Nanobody variants against a bacterial RelE/StbE family toxin

The target is a bacterial mRNA interferase toxin of the RelE/StbE family, from a type II toxin-antitoxin system.

Target sequence: MYTLSWSNGFRRGFKKATRKDPVLQEKIFSALEKLSREPFDPSLKAHKLHGKLIGLWACQVEYDCRIVFTFDKDPDSGKDLIVLVDIGKHDEVY

Starting nanobody, numbered sequentially rather than by an antibody scheme: EVQLVESGGGLVQPGGSLRLSCAASGFTLQFHSMSWVRQAPGKGLEWIGRIDFFGDTSYNPSLKSLVTISRDNSKNTLYLQMNSLRAEDTATYYCARENRLTAAFDYWGQGTTVTVSS

A model of the two together, with the target as the first chain:
Amino acid sequence: MYTLSWSNGFRRGFKKATRKDPVLQEKIFSALEKLSREPFDPSLKAHKLHGKLIGLWACQVEYDCRIVFTFDKDPDSGKDLIVLVDIGKHDEVY
Amino acid sequence: EVQLVESGGGLVQPGGSLRLSCAASGFTLQFHSMSWVRQAPGKGLEWIGRIDFFGDTSYNPSLKSLVTISRDNSKNTLYLQMNSLRAEDTATYYCARENRLTAAFDYWGQGTTVTVSS
Repeated sequence: MYTLSWSNGFRRGFKKATRKDPVLQEKIFSALEKLSREPFDPSLKAHKLHGKLIGLWACQVEYDCRIVFTFDKDPDSGKDLIVLVDIGKHDEVY
Repeated sequence: EVQLVESGGGLVQPGGSLRLSCAASGFTLQFHSMSWVRQAPGKGLEWIGRIDFFGDTSYNPSLKSLVTISRDNSKNTLYLQMNSLRAEDTATYYCARENRLTAAFDYWGQGTTVTVSS
């Protein structure tokens, strides 16, 4: 199981994407719970990013909504982390 | 199977401090907004404060200087630190989970009682 860490970019993207959209909000929470337990679950379609986003991953919440993240370790606890970098429409996060 | 179990209440002298715990099971605490609420004997419910999904806290302005809400996601546990306790802080203290769709509290613990008495 991975501990999720929130970046400011993710927090802003989350608020923007879920404004007046409780259905998407629940889909995002469902994806985040799955990501923390099984980041490579086929339903997430997790894949590495390239170019200027090398070292990052993306997974799918729904057709036009992606979470951008990376793997890391907490230096204090040694726990495995997923650092949530950004979320939003495909064109907004790639 | 969602359960919330408060503990850490008891008798404490005026001016003392106390930390309450709320152990969550059946869900992952990190993904929910959680609140502490108290009820003094014969009184209505009083909201104390909240920790949201991101870990940001907000508090009832009348209590802000006396309380701190925190959580330990690895233990799935919510905490309420109370300082400078007074007789009017005597109450049953509850943790409650906020429903993400309605913002109403959908699950409550059974409560833990704090008595502040000289």

Every structure and every effect on binding described here comes from computation, not from experiment.

Consider F31L, in CDR1 of the starting binder, which cannot be placed on the target reliably enough to say what F31 touches. Does the mutation raise, lower or preserve predicted binding? It raises it. The binder now takes up a defined position, with L31 against target W6, F29, L32 and E33. Leucine probably fits this largely hydrophobic patch between strand and helix better than a bulky, rigid ring does. This variant becomes the current lead.

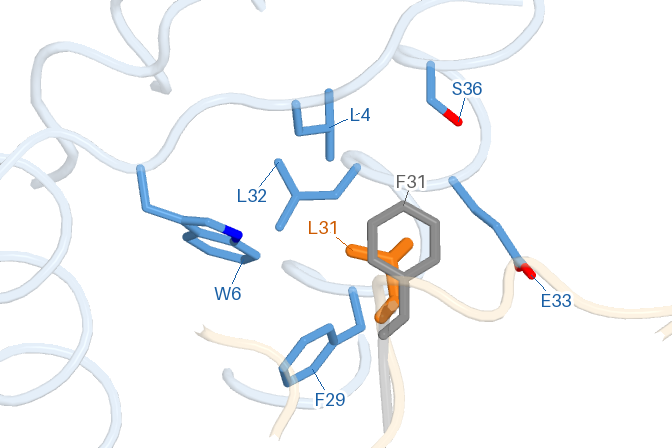
F31L among target L4, W6, F29, L32, E33 and S36, with the old side chain in gray, the new one in orange and target residues in blue. In every panel, a dashed line is a polar contact in that particular model; the text follows the consensus of the predictions, so the two can differ.

In the current lead, F54 in CDR2 rests on target W6, R11 and F14, while L101 in CDR3 only grazes target P22. What is the verdict on F54L together with L101Y? Strongly detrimental, by prediction. The variant has no dependable placement, so there are no new contacts to inspect. Losing the ring at 54 or adding one at 101 could be responsible, and the pair cannot separate the two. Neither is kept.

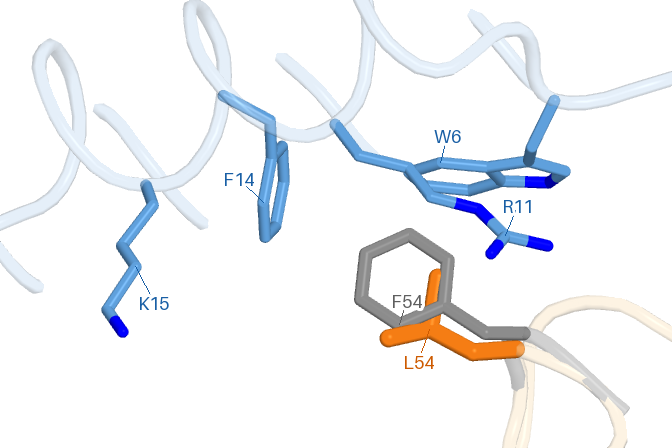
F54L beside target W6, R11, F14 and K15.

Binder H32 in CDR1 makes no lasting contact with the target, whereas F53 in CDR2 forms a backbone hydrogen bond to target W6 and lies against F14 and F29. If the binder carried H32F and F53Y, would its binding get stronger? Yes, it is predicted to get much stronger. Y53 keeps the old contacts and also packs against W6, and neighboring binder F54 now reaches target K15. F32 still has no consistent target partner. A snugger fit among the target's aromatic rings is a plausible reason, but F32 might help by shaping the binder's loops, so neither mutation can take the credit alone. Both join F31L in the current lead.

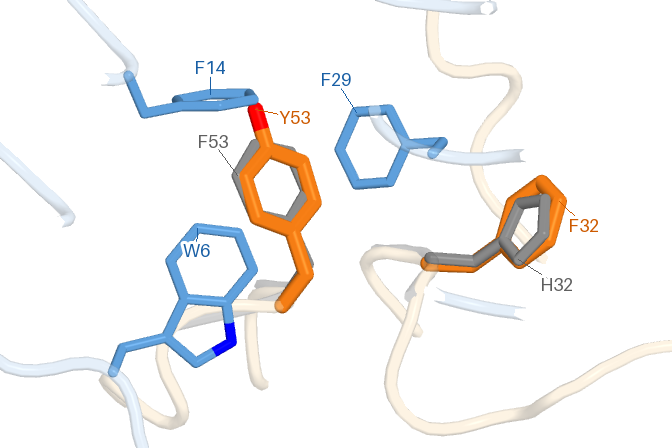
F53Y and H32F, shown with target W6, F14 and F29.

R100, in the binder's CDR3, forms a salt bridge with target E26 and leans on F29. Is binding diminished in the R100S variant? Yes, the prediction is that it falls sharply. The model no longer settles on a way for the proteins to meet. Serine has neither the positive charge to pair with E26 nor the length to cover F29, so it probably gives up both roles at once. R100 stays.

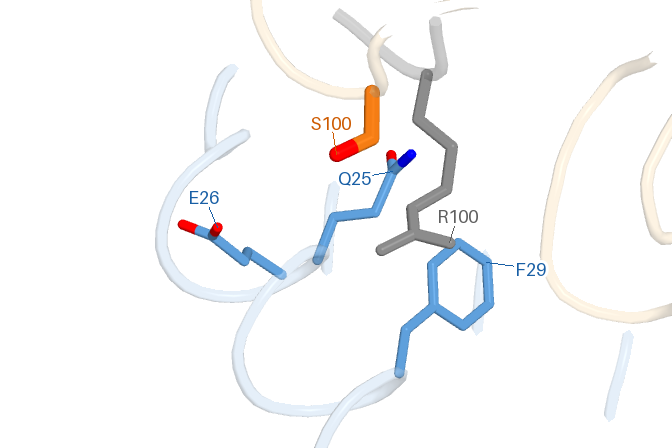
R100S near target Q25, E26 and F29.

R100Y replaces the same arginine, bridged to target E26 and resting on F29, with a large, polar aromatic residue. How does it rate as a modification? Very harmful to predicted binding. Again no trustworthy arrangement of the complex emerges. A ring could in principle pack against F29, so the result suggests that bulk cannot stand in for arginine's charged tip. The current lead is unchanged.

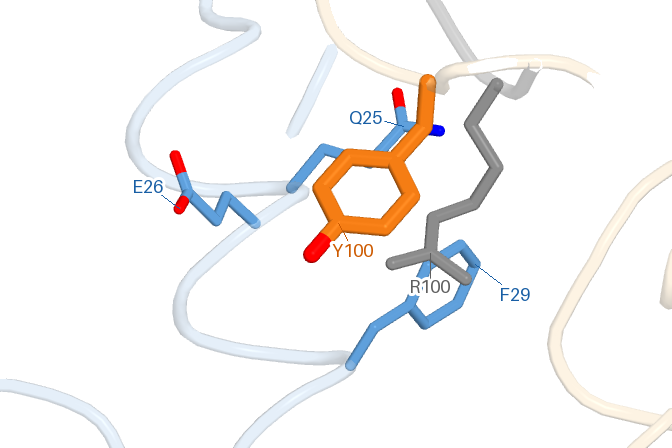
R100Y with target Q25, E26 and F29.

Consider R100F, which puts a purely hydrophobic ring where arginine meets target E26 and F29. Does it raise, lower or preserve binding? It lowers computed binding greatly. F100 merely brushes target Q25, with the salt bridge gone and no packing on F29 to make up for it. This acidic spot on the helix appears to suit a long, flexible cation better than a nonpolar ring. The mutation is dropped.

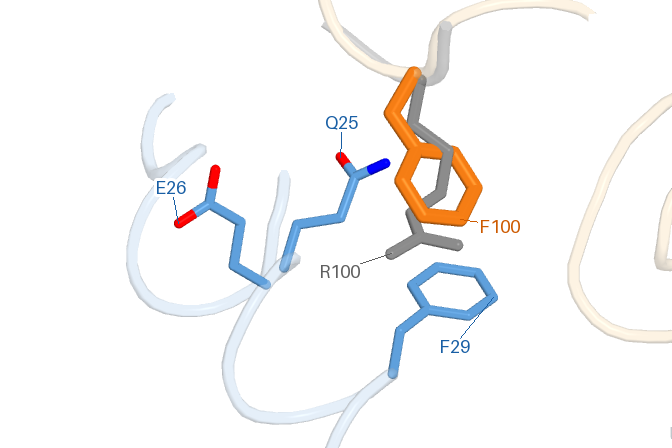
R100F alongside target Q25, E26 and F29.

Binder L31 sits against target F29, L32 and E33 in the current lead. What is the verdict on L31R? Severely detrimental in the model. The binder adopts a different pose, in which R31 forms a salt bridge with target D72, a backbone hydrogen bond to S5 and a hydrogen bond to the backbone of K73, and touches D74 and L81. These contacts look attractive, but they belong to an arrangement that fares far worse. The original hydrophobic patch probably accommodates a long, charged side chain poorly, even with E33 nearby. L31 is retained.

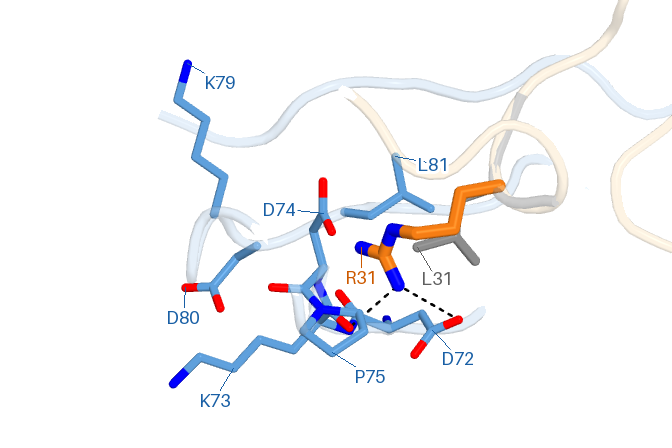
L31R with target D72, K73, D74, P75, K79, D80 and L81, the earlier binder superimposed on the variant's pose.

Binder F54 now lies across target W6, R11, F14 and K15, and makes a backbone hydrogen bond to R11. If the binder carried F54G, would its binding get stronger? No, it is expected to weaken a great deal. G54 keeps the backbone bond but none of the packing. Elsewhere, binder Q30 gains a hydrogen bond to the backbone of target Y2, and binder D52 gains a salt bridge with target R11. These polar additions apparently cannot repay the loss of the surface that the ring covered. F54 stays.

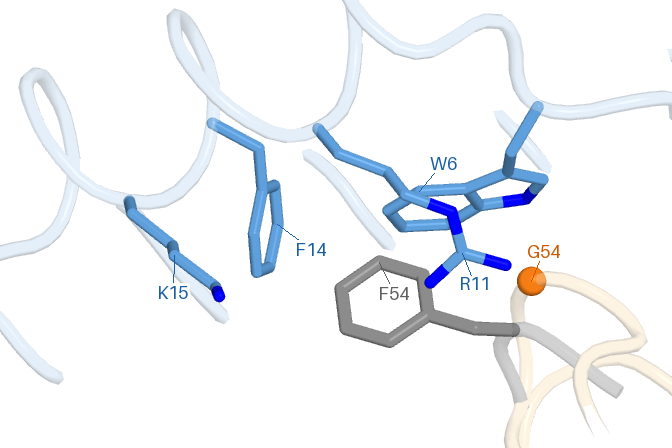
F54G next to target W6, R11, F14 and K15.

L101 in the binder's CDR3 makes only glancing contact with target P22, Q25 and E26. Is binding diminished in the L101F variant? Yes, predicted binding is diminished. F101 sits more firmly on P22 and E26, and binder Q30 gains its bond to the backbone of target Y2, but binder F54 loses its packing with target F14. The larger residue may nudge the binder out of its best seating, though the contacts do not establish this. The current lead keeps L101.

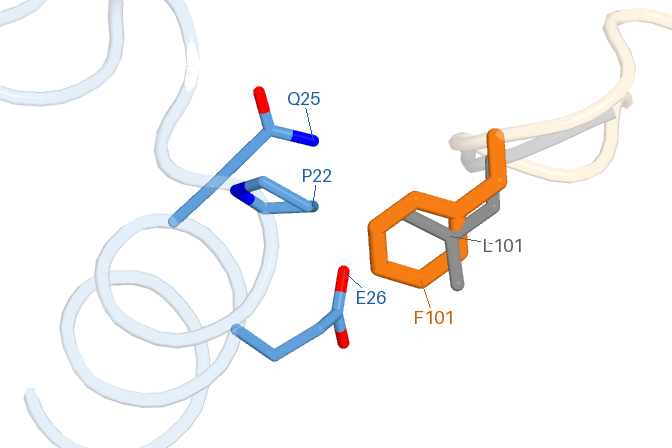
L101F beside target P22, Q25 and E26.

Binder Y53 nestles among target W6, F14 and F29, with a backbone hydrogen bond to W6. How does Y53E rate? Highly harmful, according to the computation. E53 holds on to the backbone bond and to F29 but no longer packs with W6 or F14, and binder F54 lets go of target K15. The likely reason is that glutamate fills less of this aromatic site and brings a charge that is costly to shield from water. It is not carried forward.

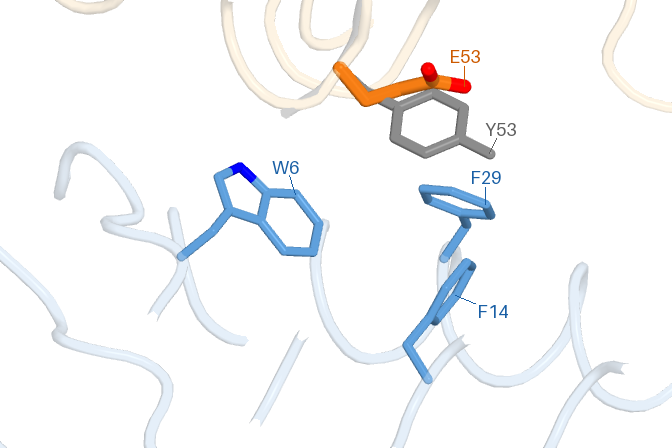
Y53E among target W6, F14 and F29.

Consider T28S, in CDR1, where the binder's threonine forms a hydrogen bond with target E33. Does it raise, lower or preserve predicted binding? It raises it. S28 only skims E33, binder Q30 gains a hydrogen bond to the backbone of target Y2, and binder F54 loses its packing with target F14. Removing a methyl group may let CDR1 settle more comfortably. However, the same shifts at Q30 and F54 accompany the poorer L101F variant, so the contacts alone do not explain the gain. T28S joins F31L, H32F and F53Y in the current lead.

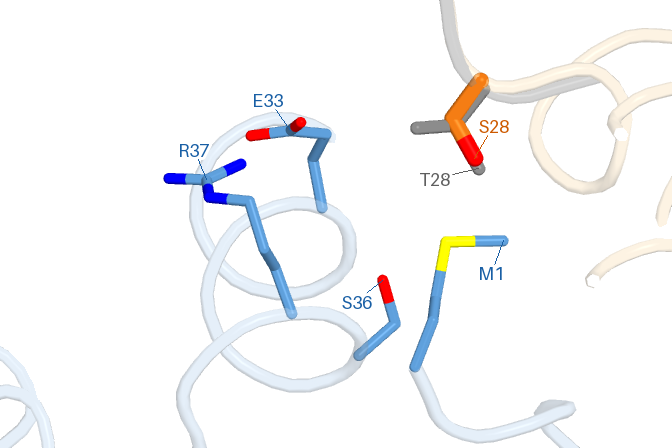
T28S with target M1, E33, S36 and R37.

In the current lead, Y53 still contacts target W6, F14 and F29 and keeps its backbone bond to W6. What is the verdict on Y53R? Very detrimental to modelled binding. The variant cannot be positioned on the target with any confidence. Taken with Y53E, this suggests that the aromatic cluster prefers a neutral ring to a charge of either sign. Y53 remains.

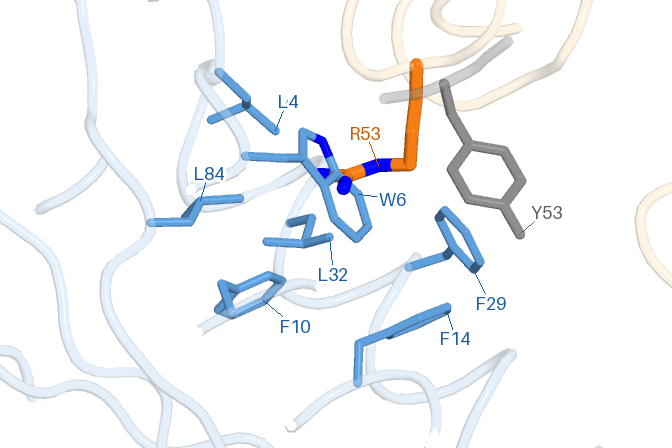
Y53R overlaid on the earlier design's pose, with target L4, W6, F10, F14, F29, L32 and L84.

With S28 in place, binder R100 still pairs with target E26 and lies against F29. If this binder carried R100Y, would its binding get stronger? No, it is predicted to become far weaker. This time the tyrosine has a defined place, against target Q25, E26 and F29, but it cannot form a salt bridge. Since the ring finds packing partners and still fares badly, the charge pairing is probably what matters most here. The current lead keeps its arginine.

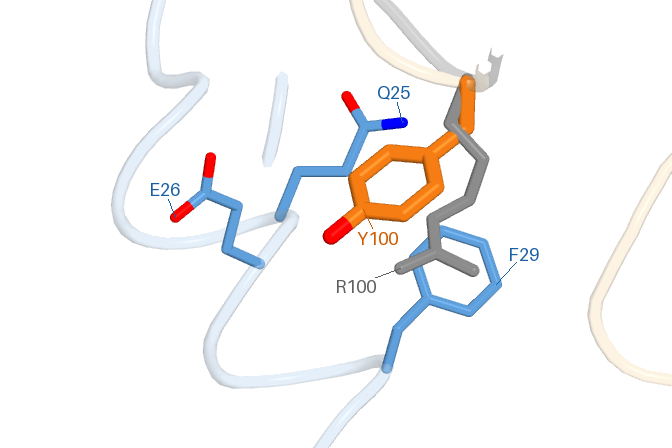
R100Y shown against target Q25, E26 and F29.

Binder L31 likewise keeps its contacts with target F29, L32 and E33. Is binding diminished when L31R is made alongside S28? Yes, computed binding is greatly diminished. Where the earlier L31R variant moves to another pose, this one finds no convincing pose at all. Both results fit the idea that a compact hydrophobic residue at 31 helps anchor the binder on the helix. Leucine stays.

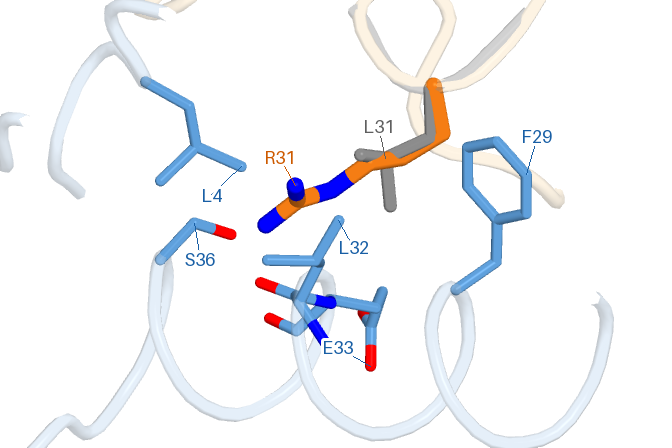
L31R superimposed on the earlier design's pose, with target L4, F29, L32, E33 and S36.

Binder Y53 engages target W6, F14 and F29, while binder R100 engages E26 and F29. How does the combination of Y53N and R100S rate? Deeply harmful, the model indicates. No reliable complex is obtained. Two small polar residues presumably surrender both the aromatic packing and the salt bridge. R100S is already very damaging alone in an earlier lead, so this variant says little about asparagine at 53 itself. Neither mutation is adopted.

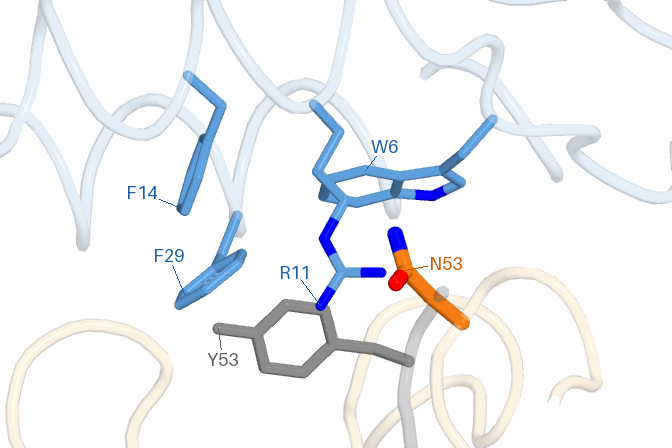
Y53N near target W6, R11, F14 and F29.

Consider F54I, at a binder residue that now rests on target W6, R11 and K15. Does it raise, lower or preserve binding? The prediction is that it lowers it. I54 still touches W6 and R11 but misses K15, and neighboring binder Y53 loses its backbone hydrogen bond to W6. Isoleucine preserves some hydrophobic contact, which may be why it costs less than glycine does in an earlier lead, but its short, branched shape seems a poor substitute for a flat ring. F54 is kept.

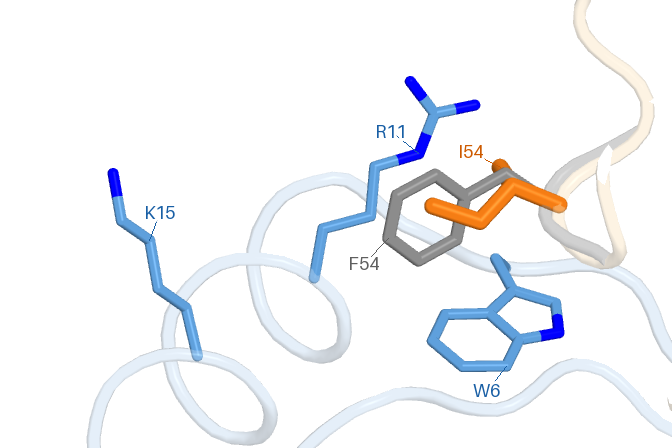
F54I beside target W6, R11 and K15.

F54Y adds a hydroxyl to that same ring lying on target W6, R11 and K15. What is the verdict? Detrimental, as modelled. Y54 packs against the same target residues, so the contacts do not account for the loss. One possibility is that the hydroxyl is partly removed from water without finding a hydrogen-bond partner. The current lead stays as it is.

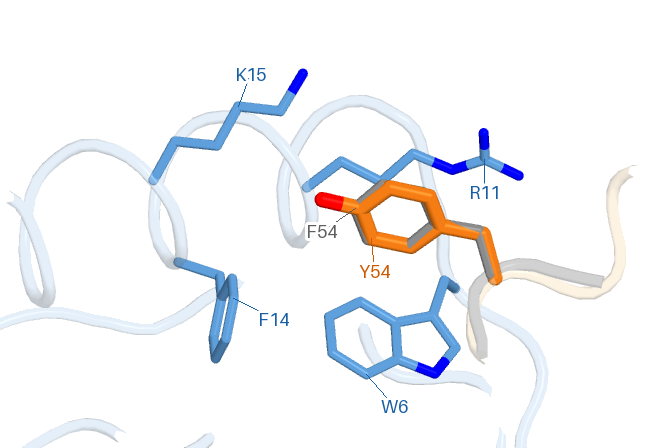
F54Y with target W6, R11, F14 and K15.

R100K offers a different positive residue where the binder's arginine bridges to target E26 and leans on F29. If the binder carried it, would binding get stronger? No, it is expected to weaken instead, though less than with the uncharged replacements. K100 keeps the contact with F29 but does not form the salt bridge. Charge alone seems insufficient: arginine's longer reach and broad guanidinium group probably let it engage E26 and F29 together. R100 is retained.

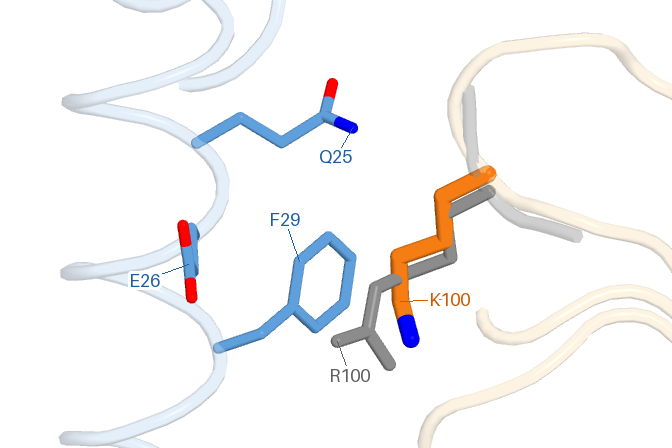
R100K next to target Q25, E26 and F29.

Y53G removes the binder side chain that lies among target W6, F14 and F29, at a residue that also makes a backbone hydrogen bond to W6. Is binding diminished in this variant? Yes, predicted binding drops steeply. G53 retains only the backbone bond, and binder L101 loses the packing it has with target P22 in the current lead. As at position 54, a backbone bond appears unable to make up for a missing ring. The mutation is set aside.

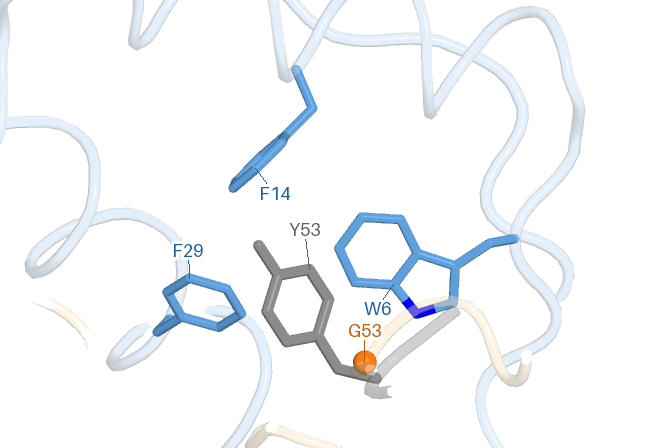
Y53G among target W6, F14 and F29.

The best design of the series therefore carries T28S, F31L, H32F and F53Y. Its predicted binding is far better than that of the starting nanobody, and its interface is modelled with confidence.

Its sequence: EVQLVESGGGLVQPGGSLRLSCAASGFSLQLFSMSWVRQAPGKGLEWIGRIDYFGDTSYNPSLKSLVTISRDNSKNTLYLQMNSLRAEDTATYYCARENRLTAAFDYWGQGTTVTVSS

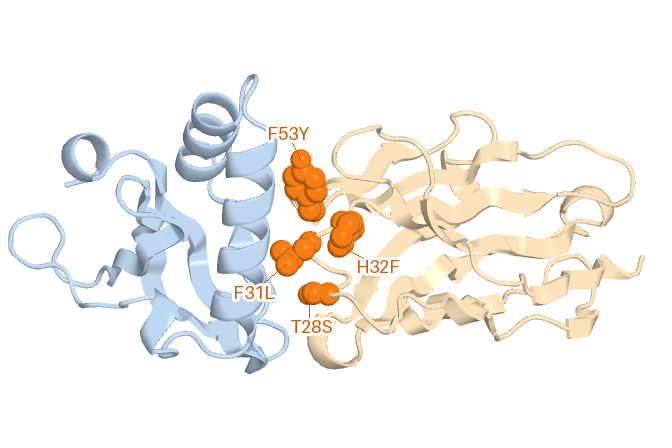
The whole final complex, with the target in pale blue, the binder in pale orange and the side chains that differ from the start as orange spheres.

The predictions favor a binder that covers the target's aromatic patch of W6, F14 and F29, with binder positions 31, 53, 54 and 100 carrying the interface. Position 31 does best with leucine, a compact hydrophobic residue against target F29, L32 and E33. Position 53 calls for an aromatic ring among W6, F14 and F29, with tyrosine favored in the company of binder F32. Position 54 prefers phenylalanine, spanning target W6, R11 and K15, and position 100 prefers arginine, which pairs with target E26 while lying on F29.

Around this core, the best model has binder Q30 hydrogen-bonded to the backbone of target Y2 and L4, and salt bridges from binder D56 to target R11 and from binder framework D72 to target K79, although no variant tests these. At the edges, the smaller option fares better: serine over threonine at 28, and leucine over phenylalanine at 101.

The predictions argue against phenylalanine or arginine at 31, a charge at 53, glycine at 53 or 54, and uncharged residues at 100. Even the conservative F54Y and R100K, and the still hydrophobic F54I, are expected to cost binding, and extra polar contacts elsewhere are unlikely to repay the loss of packing on the aromatic patch.